Researcher: The target is the globin domain of flavohemoprotein from Oceanobacillus iheyensis: VLLDKKTTEIIKATVPVLKEHGEAITKHFYKILLENNPELKNVFNQTNQRKGAQSKALANTVYAAAANIEKLEEILPHVKQIAHKHVSLNIKPEQYPIVGKYLLIAIKEVLGDAATDEIIEAWEKAYFVIADIFISVEK

The starting binder is a nanobody, numbered sequentially along its chain: QLQLVESGGGLVQAGGSMRLSCAASGFPLIHSMGWHRQAPGKQRELVAKIGLIRTYYDDSVKGRFTISRDNTKNTVYLQMNSLKVEDTAVYYCAAEVYNSEGAYEYWGQGTQVTVSS

This is the structural model for those sequences.
């Protein structure tokens, strides 16, 4: 079991609302990430920023992996396929905490009062599980 | 394995200040780091914890203690100001790791903080 029952239930309950607001969260995430970390522009090139499709793919993979956190073995081939794409974009292991910080801030700011501290903590834990999977594929 | 090394403890006069540091080695990703303390005859209690965007402080230290984290070094600091005799304890660094293999908690060996009146 990768996460406790309470965390898993919070994640499963909140995935639909995060997906519903997914475009807004993803746009806000990349905006604040690059504003505060301009050196990451070479990692998150114009394709990710301009088209939004790559930005949505990363966020949606995180949401999908989180929604299935209890059965990660069943979806692991799909998660690994997406992680290989991120490796080809040259995301370094030490950059995943920075990415996670701004993803969580974006979730909090887009959802407003609906993003309680408990919900944000649950998604933070899930993010670290997923980031570790991405890093393990880079090896 | 993940190893935590505390430093900075010692003796300080009441009203004074002290800074603890804790360096983690062995893993690239640590969910949160924090400090617990155990005074003689008491249970170990959480003092402060820092994650990616959230911090926690026990009510008894709010406004006096500040936790900070250098993610590039996996190092956490606890700045302790306006120290009181009741802050005397062994302070333990702790790290929480949530990864694809599970949830883990790691502890340092502890550093003594003694506040004299």
């Amino acid at each position: 079991v990768l996460l406790d029952k309470k965390t898993t239930e919070i994640i499963k309950a909140t995935v639909p609302v995060l997906k519903e607001h997914g475009e807004a969260i993803t746009k806000h995430f990349y905006k604040i990430l690059l504003e505060n970390n301009p050196e990451l522009k070479n990692v998150f090139n114009q394709t990710n920023q301009r088209k939004g499709a790559q930005s949505k793919a990363l966020a949606n993979t995180v949401y999908a992996a989180a929604a299935n956190i209890e059965k990660l073995e069943e979806i692991l081939p799909h998660v690994k396929q997406i992680a290989h794409k991120h490796v080809s974009l040259n995301i370094k292991p030490e950059q995943y905490p920075i990415v996670g910080k701004y993803l969580l801030i974006a979730i909090k700011e887009v959802l407003g009062d609906a993003a309680t501290d408990e919900i944000i903590e649950a998604w933070e834990k899930a993010y670290f599980v997923i980031a570790d999977i991405f890093i393990s594929v880079e090896k | 394995q993940l190893q935590l090394v505390e430093s900075g403890g010692g003796l300080v006069q009441a009203g004074g200040s002290m800074r603890l540091s804790c360096a983690a080695s062995g893993f690239p990703l640590i969910h949160s780091m924090g400090w617990h303390r155990q005074a003689p005859g008491k249970q170990r209690e959480l003092v402060a914890k820092i994650g990616l965007i959230r911090t926690y402080y026990d009510d008894s230290v709010k406004g006096r203690f500040t936790i900070s984290r250098d993610n590039t070094k996996n190092t956490v600091y606890l700045q302790m100001n306006s120290l009181k005799v009741e802050d005397t304890a062994v302070y333990y660094c702790a790290a929480e790791v949530y990864n694809s293999e599970g949830a883990y908690e790691y502890w340092g060996q502890g550093t003594q903080v003694t506040v004299s009146s």

Modeller: All structures and binding effects here are computed, and would need confirming by experiment.

Researcher: The first design combines G51A and N99D. The binder's Gly51 grazes target Glu124, and its Asn99 rests against target Asp132. What happens?

Modeller: Predicted binding is slightly weaker, so the starting sequence remains the template. Asp99 puts a negative charge beside Asp132, which probably repels it, and binder Arg54 loses its salt bridge to target Glu121. This pair alone cannot show which mutation is responsible.

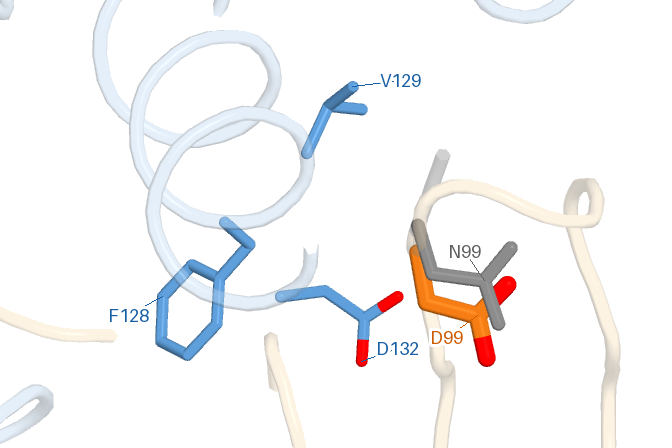
N99D near target Phe128, Val129 and Asp132, with the old side chain gray, the new one orange and target residues blue. Only one of the repeated predictions is pictured each time, with dashes for its possible hydrogen bonds; some don't hold up in repeat predictions, and the text doesn't count them.

Researcher: What about G51A alone, at that glancing contact with target Glu124?

Modeller: Predicted affinity is essentially unchanged, and the template stays. Ala51 still only grazes Glu124, whose backbone hydrogen bond with the binder moves from Leu52 to Ile53. That points to N99D as the source of the earlier small loss.

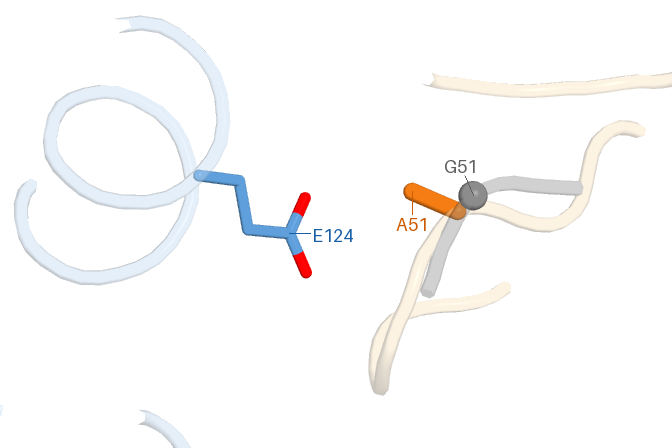
G51A beside target Glu124.

Researcher: In CDR2, Leu52 lies against target Pro97, Gly100, Lys101, Leu104, Glu124 and Phe128, with a backbone hydrogen bond to Glu124. How does L52G fare?

Modeller: It comes out far behind in the prediction. No reliable binding arrangement emerges, so there are no new contacts to read. Removing the side chain probably leaves a largely hydrophobic patch between target helices unfilled.

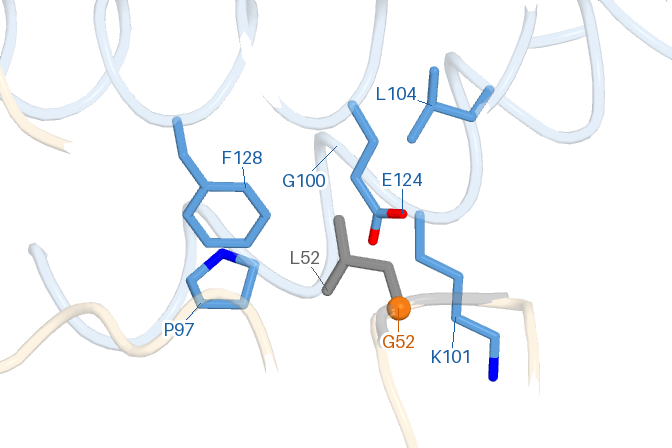
L52G among target Pro97, Gly100, Lys101, Leu104, Glu124 and Phe128.

Researcher: And L52M at that patch, together with N99Y at the contact with target Asp132?

Modeller: Predicted binding is much weaker, again with no dependable placement on the target. Flexible methionine may fill the site less well than branched leucine, but the bulky tyrosine could also contribute.

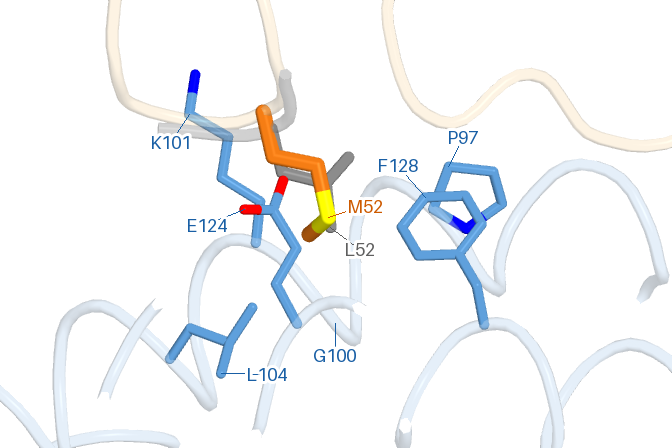
L52M with target Pro97, Lys101, Leu104 and Phe128.

Researcher: What does L52F do, replacing the leucine between target Leu104 and Phe128 with an aromatic ring?

Modeller: Predicted affinity decreases sharply, and the template keeps Leu52. The complex is too uncertain to interpret. With glycine and phenylalanine both disfavored, the site seems to need a particular size and shape as well as hydrophobicity.

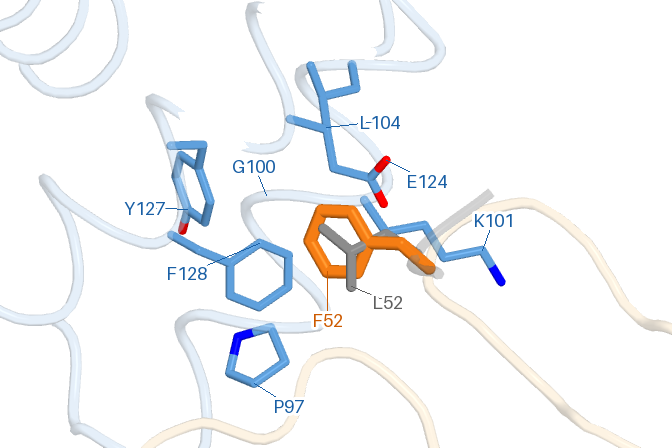
L52F with target Pro97, Leu104, Tyr127 and Phe128.

Researcher: In CDR3, Glu101 just brushes target Leu2. What comes of E101M?

Modeller: The two are level in the prediction, so the mutation is not kept. Methionine also just brushes Leu2, suggesting that this side chain is too peripheral for its charge to matter much.

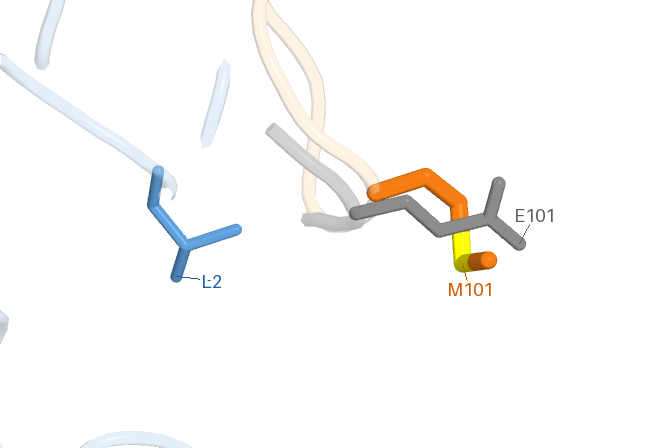
E101M near target Leu2.

Researcher: Binder Arg54 contacts target Asp117 and Ile120, and forms salt bridges with Asp117 and Glu121. What about R54S?

Modeller: Predicted affinity increases, and this design becomes the template. Ser54 hydrogen-bonds to target Glu124 through both backbone and side chain, and binder Ile53 adds a backbone bond to it. A small polar residue probably lets the loop settle around Glu124, outweighing salt bridges that are often worth little when exposed to water.

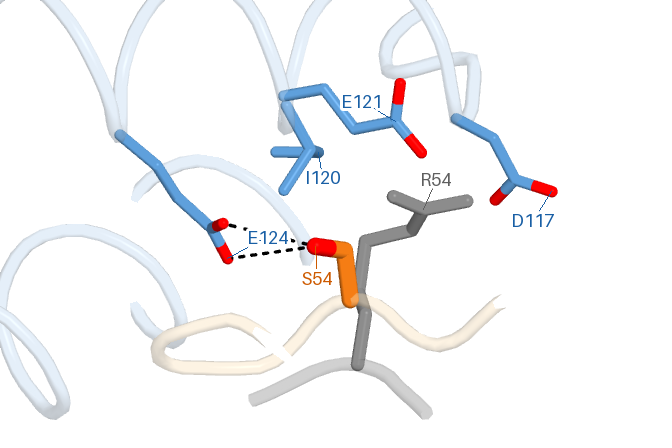
R54S with target Asp117, Ile120, Glu121 and Glu124.

Researcher: On this template, how do G51A and N99D fare together, with Gly51 skimming target Glu124 and Asn99 against target Asp132?

Modeller: Predicted binding is about as strong as before, and the template stays. Ala51 makes the same marginal contact, while Asp99 again brings like charges together. The two effects could be small or could cancel.

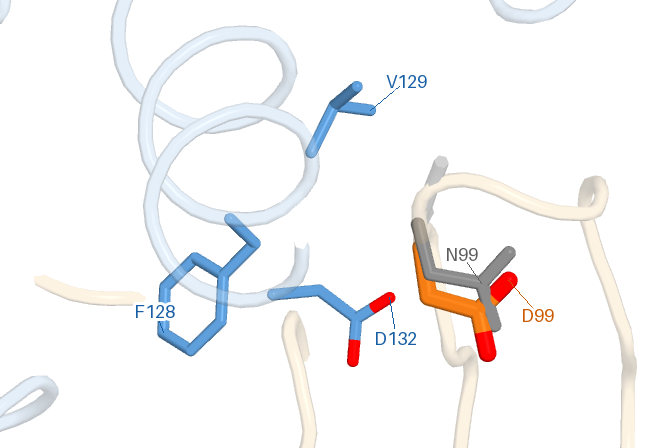
N99D beside target Phe128, Val129 and Asp132.

Researcher: Then what about G51A by itself, at the edge of target Glu124, now that the binder has Ser54?

Modeller: It is a better predicted binder, so Ala51 joins Ser54 in the template. The contact remains slight and does not explain the gain. Alanine may steady a loop shape available with Ser54, which would fit its lack of effect alongside Arg54. The comparison also suggests that N99D cancels this benefit.

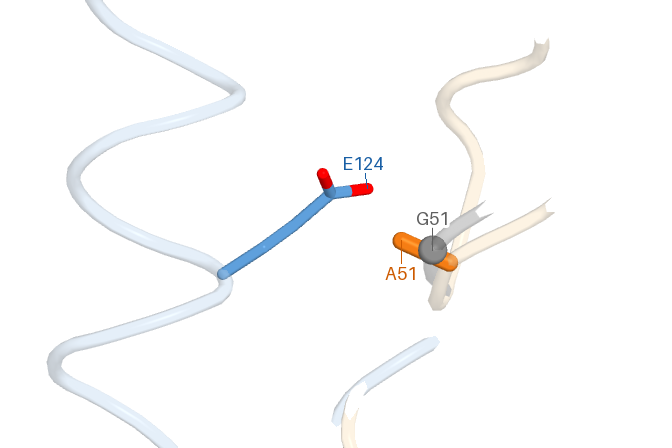
G51A next to target Glu124.

Researcher: Suppose A51G is paired with L52I. Ala51 grazes target Glu124, and Leu52 fills the patch around target Leu104 and Phe128.

Modeller: That design falls far behind in the prediction. Ile52 keeps the backbone bond to Glu124 but no longer packs against it or target Gly100, and new polar contacts elsewhere do not compensate. Isoleucine branches closer to the backbone and may fit poorly, though undoing Ala51 probably costs something too.

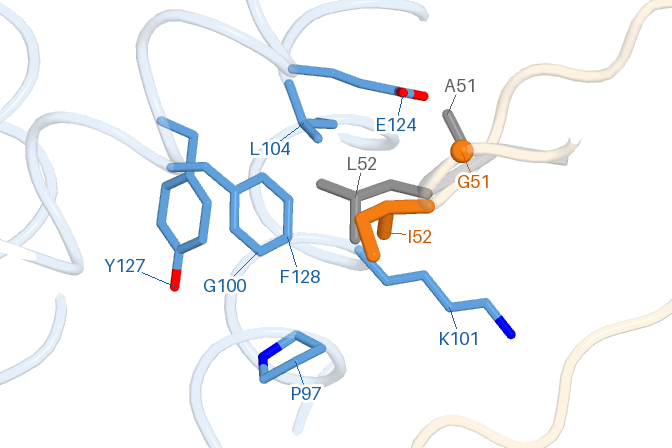
L52I and A51G with target Gly100, Leu104, Glu124 and Phe128.

Researcher: Binder Gly102 has only a faint contact with target Leu2. What does G102L give?

Modeller: Predicted affinity decreases. Leucine gains no real hold on Leu2, while binder Tyr98 loses target Lys125, and binder Asn99 and Ser100 lose contacts with target Asp132. Glycine may permit a CDR3 shape that positions those neighbors.

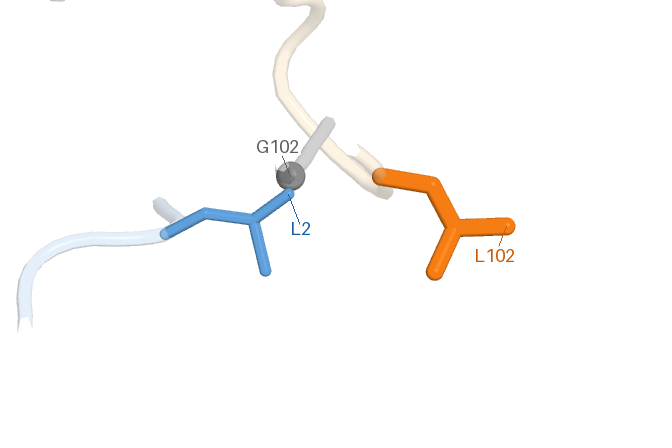
G102L near target Leu2.

Researcher: In CDR1, His31 sits against target Glu124, Lys125 and Phe128. How about H31W?

Modeller: It is a poorer predicted binder. Tryptophan retains Lys125 and Phe128 but leaves Glu124, and binder Leu52 loses its backbone bond to that glutamate. The larger ring may displace the adjacent loop, even though binder Tyr98 gains contacts.

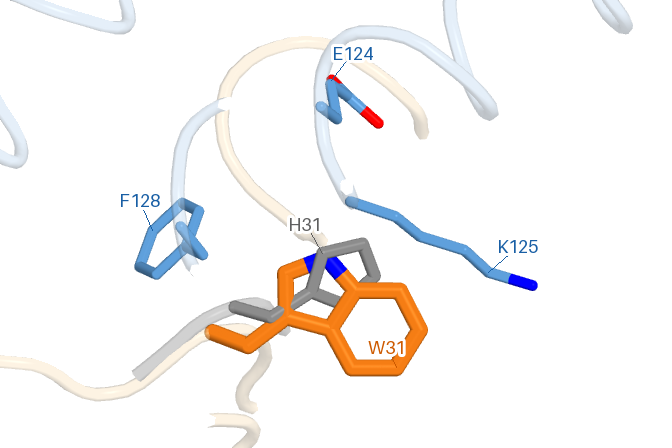
H31W with target Glu124, Lys125 and Phe128.

Researcher: And A51H, where the alanine hardly reaches target Glu124?

Modeller: Predicted binding is far weaker. Histidine engages Glu124 no further, and binder Leu52 and Ile53 both lose target Leu104. There seems to be room for a methyl group here, whereas a ring may lever CDR2 off its hydrophobic patch.

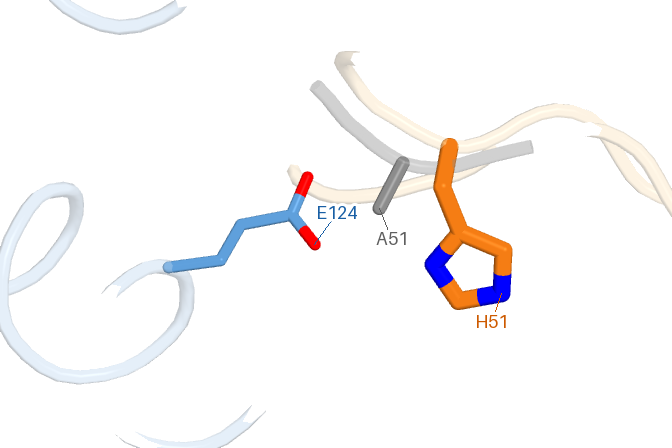
A51H beside target Glu124.

Researcher: Binder Ser54 hydrogen-bonds to target Glu124 through backbone and side chain. What happens with S54F?

Modeller: The design comes out behind in the prediction. Phenylalanine keeps the backbone bond but cannot make the hydroxyl's, and it lies against target Asp117 and Glu121. That acidic surface is probably a poor partner for a nonpolar ring.

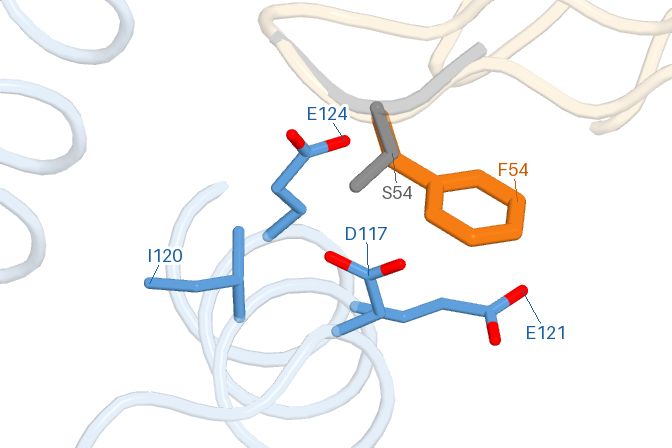
S54F with target Asp117, Ile120, Glu121 and Glu124.

Researcher: What about H31D, replacing the histidine that meets target Glu124, Lys125 and Phe128?

Modeller: Predicted affinity holds roughly steady, and His31 stays. Aspartate contacts Glu124 and Phe128, placing like charges close together, and binder Ile53 and Ser54 lose their hydrogen bonds to Glu124. The contacts do not explain this tolerance, which cautions against crediting those bonds alone for the benefit of serine.

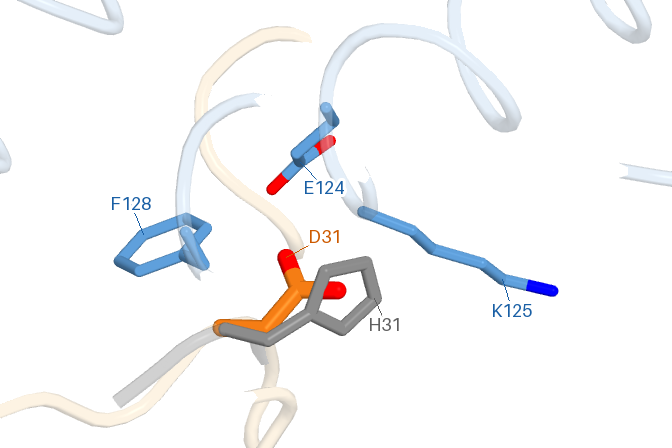
H31D with target Glu124, Lys125 and Phe128.

Researcher: How does S54H fare, exchanging the serine bonded to target Glu124 for a polar ring?

Modeller: Predicted binding is weaker. His54 gives up Glu124 to hydrogen-bond with target Asp117 and lean on Ile120, while binder Leu52 loses target Pro97 and Leu104. Arginine, phenylalanine and histidine all reach toward Asp117 and all trail serine, so small size probably matters here.

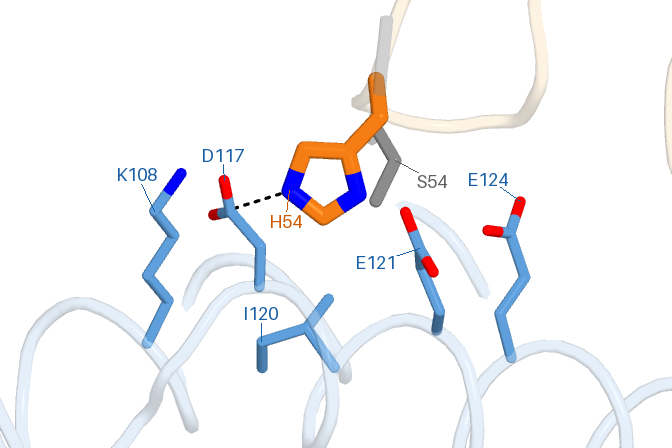
S54H with target Lys108, Asp117, Ile120, Glu121 and Glu124.

Researcher: Binder Pro28 touches target Pro93, and binder Leu29 covers target Pro97, Phe128, Ala131, Asp132 and Ile135. What do P28I and L29G do together?

Modeller: They come out ahead in the prediction, and both enter the template. Ile28 has no consistent contact, and Gly29 only skims Pro97. However, binder Ile30 now occupies the patch Leu29 leaves, and binder Phe27 gains target Pro93, Glu94 and Pro97, although His31 and Leu52 in the binder shed some contacts. Removing proline and adding glycine may let CDR1 shift into a better fit, but neither mutation can be credited alone.

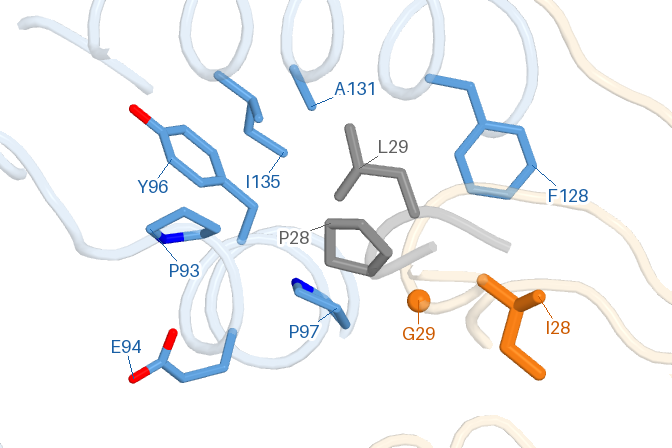
L29G and P28I with target Pro93, Pro97, Phe128, Ala131 and Ile135.

Researcher: What about I53M with S100D? Ile53 contacts target Lys101, Leu104, Ile105 and Ile120 and has a backbone bond to Glu124, while Ser100 meets target Leu76 and Ile133.

Modeller: Predicted affinity decreases greatly. Met53 keeps most of those contacts, trading Lys101 for target Lys108. Asp100 loses the serine's packing and sits near target Asp132, and CDR1 contacts shift as well. Charge repulsion is plausible, as with N99D, but methionine may share the blame.

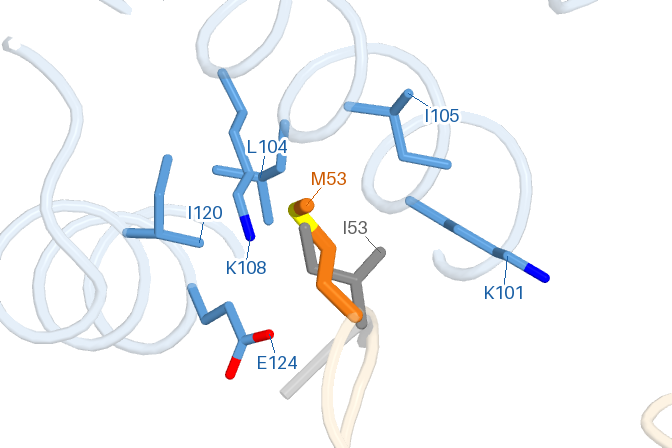
I53M with target Lys101, Leu104, Ile105, Lys108 and Ile120.

Researcher: And F27W with G102V? Phe27 rests on target Pro93, Glu94 and Pro97, and Gly102 brushes target Val1 and Leu2.

Modeller: This is a much poorer predicted binder. Trp27 contacts target Pro97 and Phe128, while binder Ile30 loses both, along with target Ala131. Val102 only grazes Leu2. Tryptophan may crowd out Ile30, and valine may strain CDR3 as leucine seems to, but the effects cannot be separated.

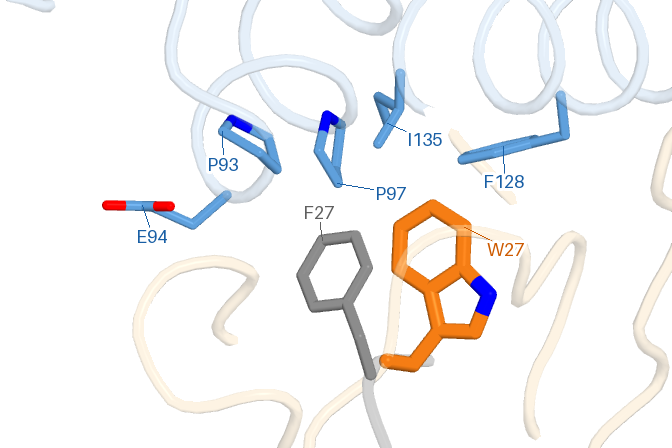
F27W with target Pro93, Glu94, Pro97, Phe128 and Ile135.

Researcher: Which design is best overall?

Modeller: The template carrying P28I, L29G, G51A and R54S is a far better predicted binder than the start, with a confidently modelled interface. Its sequence is: QLQLVESGGGLVQAGGSMRLSCAASGFIGIHSMGWHRQAPGKQRELVAKIALISTYYDDSVKGRFTISRDNTKNTVYLQMNSLKVEDTAVYYCAAEVYNSEGAYEYWGQGTQVTVSS

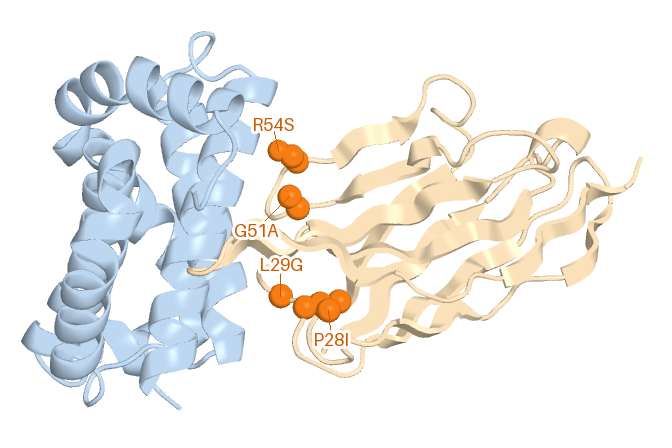
The whole final complex, with the target pale blue, the binder pale orange and side chains that differ from the start as orange spheres.

Researcher: What does this target want from a binder?

Modeller: The predictions favor closely fitted hydrophobic side chains against its helices. In CDR2, that means Leu52 against target Pro97, Gly100 and Phe128, and Ile53 against target Leu104, Ile105 and Ile120. Small residues suit the flanks, with alanine at 51 and serine at 54, as the loop hydrogen-bonds to target Glu124.

In CDR1, they favor Ile28 and Gly29 together, with Phe27 on target Pro93 and Pro97, and Ile30 on target Phe128, Ala131 and Ile135. In CDR3, Tyr98 meets target Leu3, Lys125 and Phe128, uncharged Asn99 and Ser100 lie by target Asp132 and Ile133, and glycine is preferred at 102.

They disfavor replacing binder Leu52, adding bulk at 31, 51, 54 or 102 and, less certainly, placing negative charge beside target Asp132.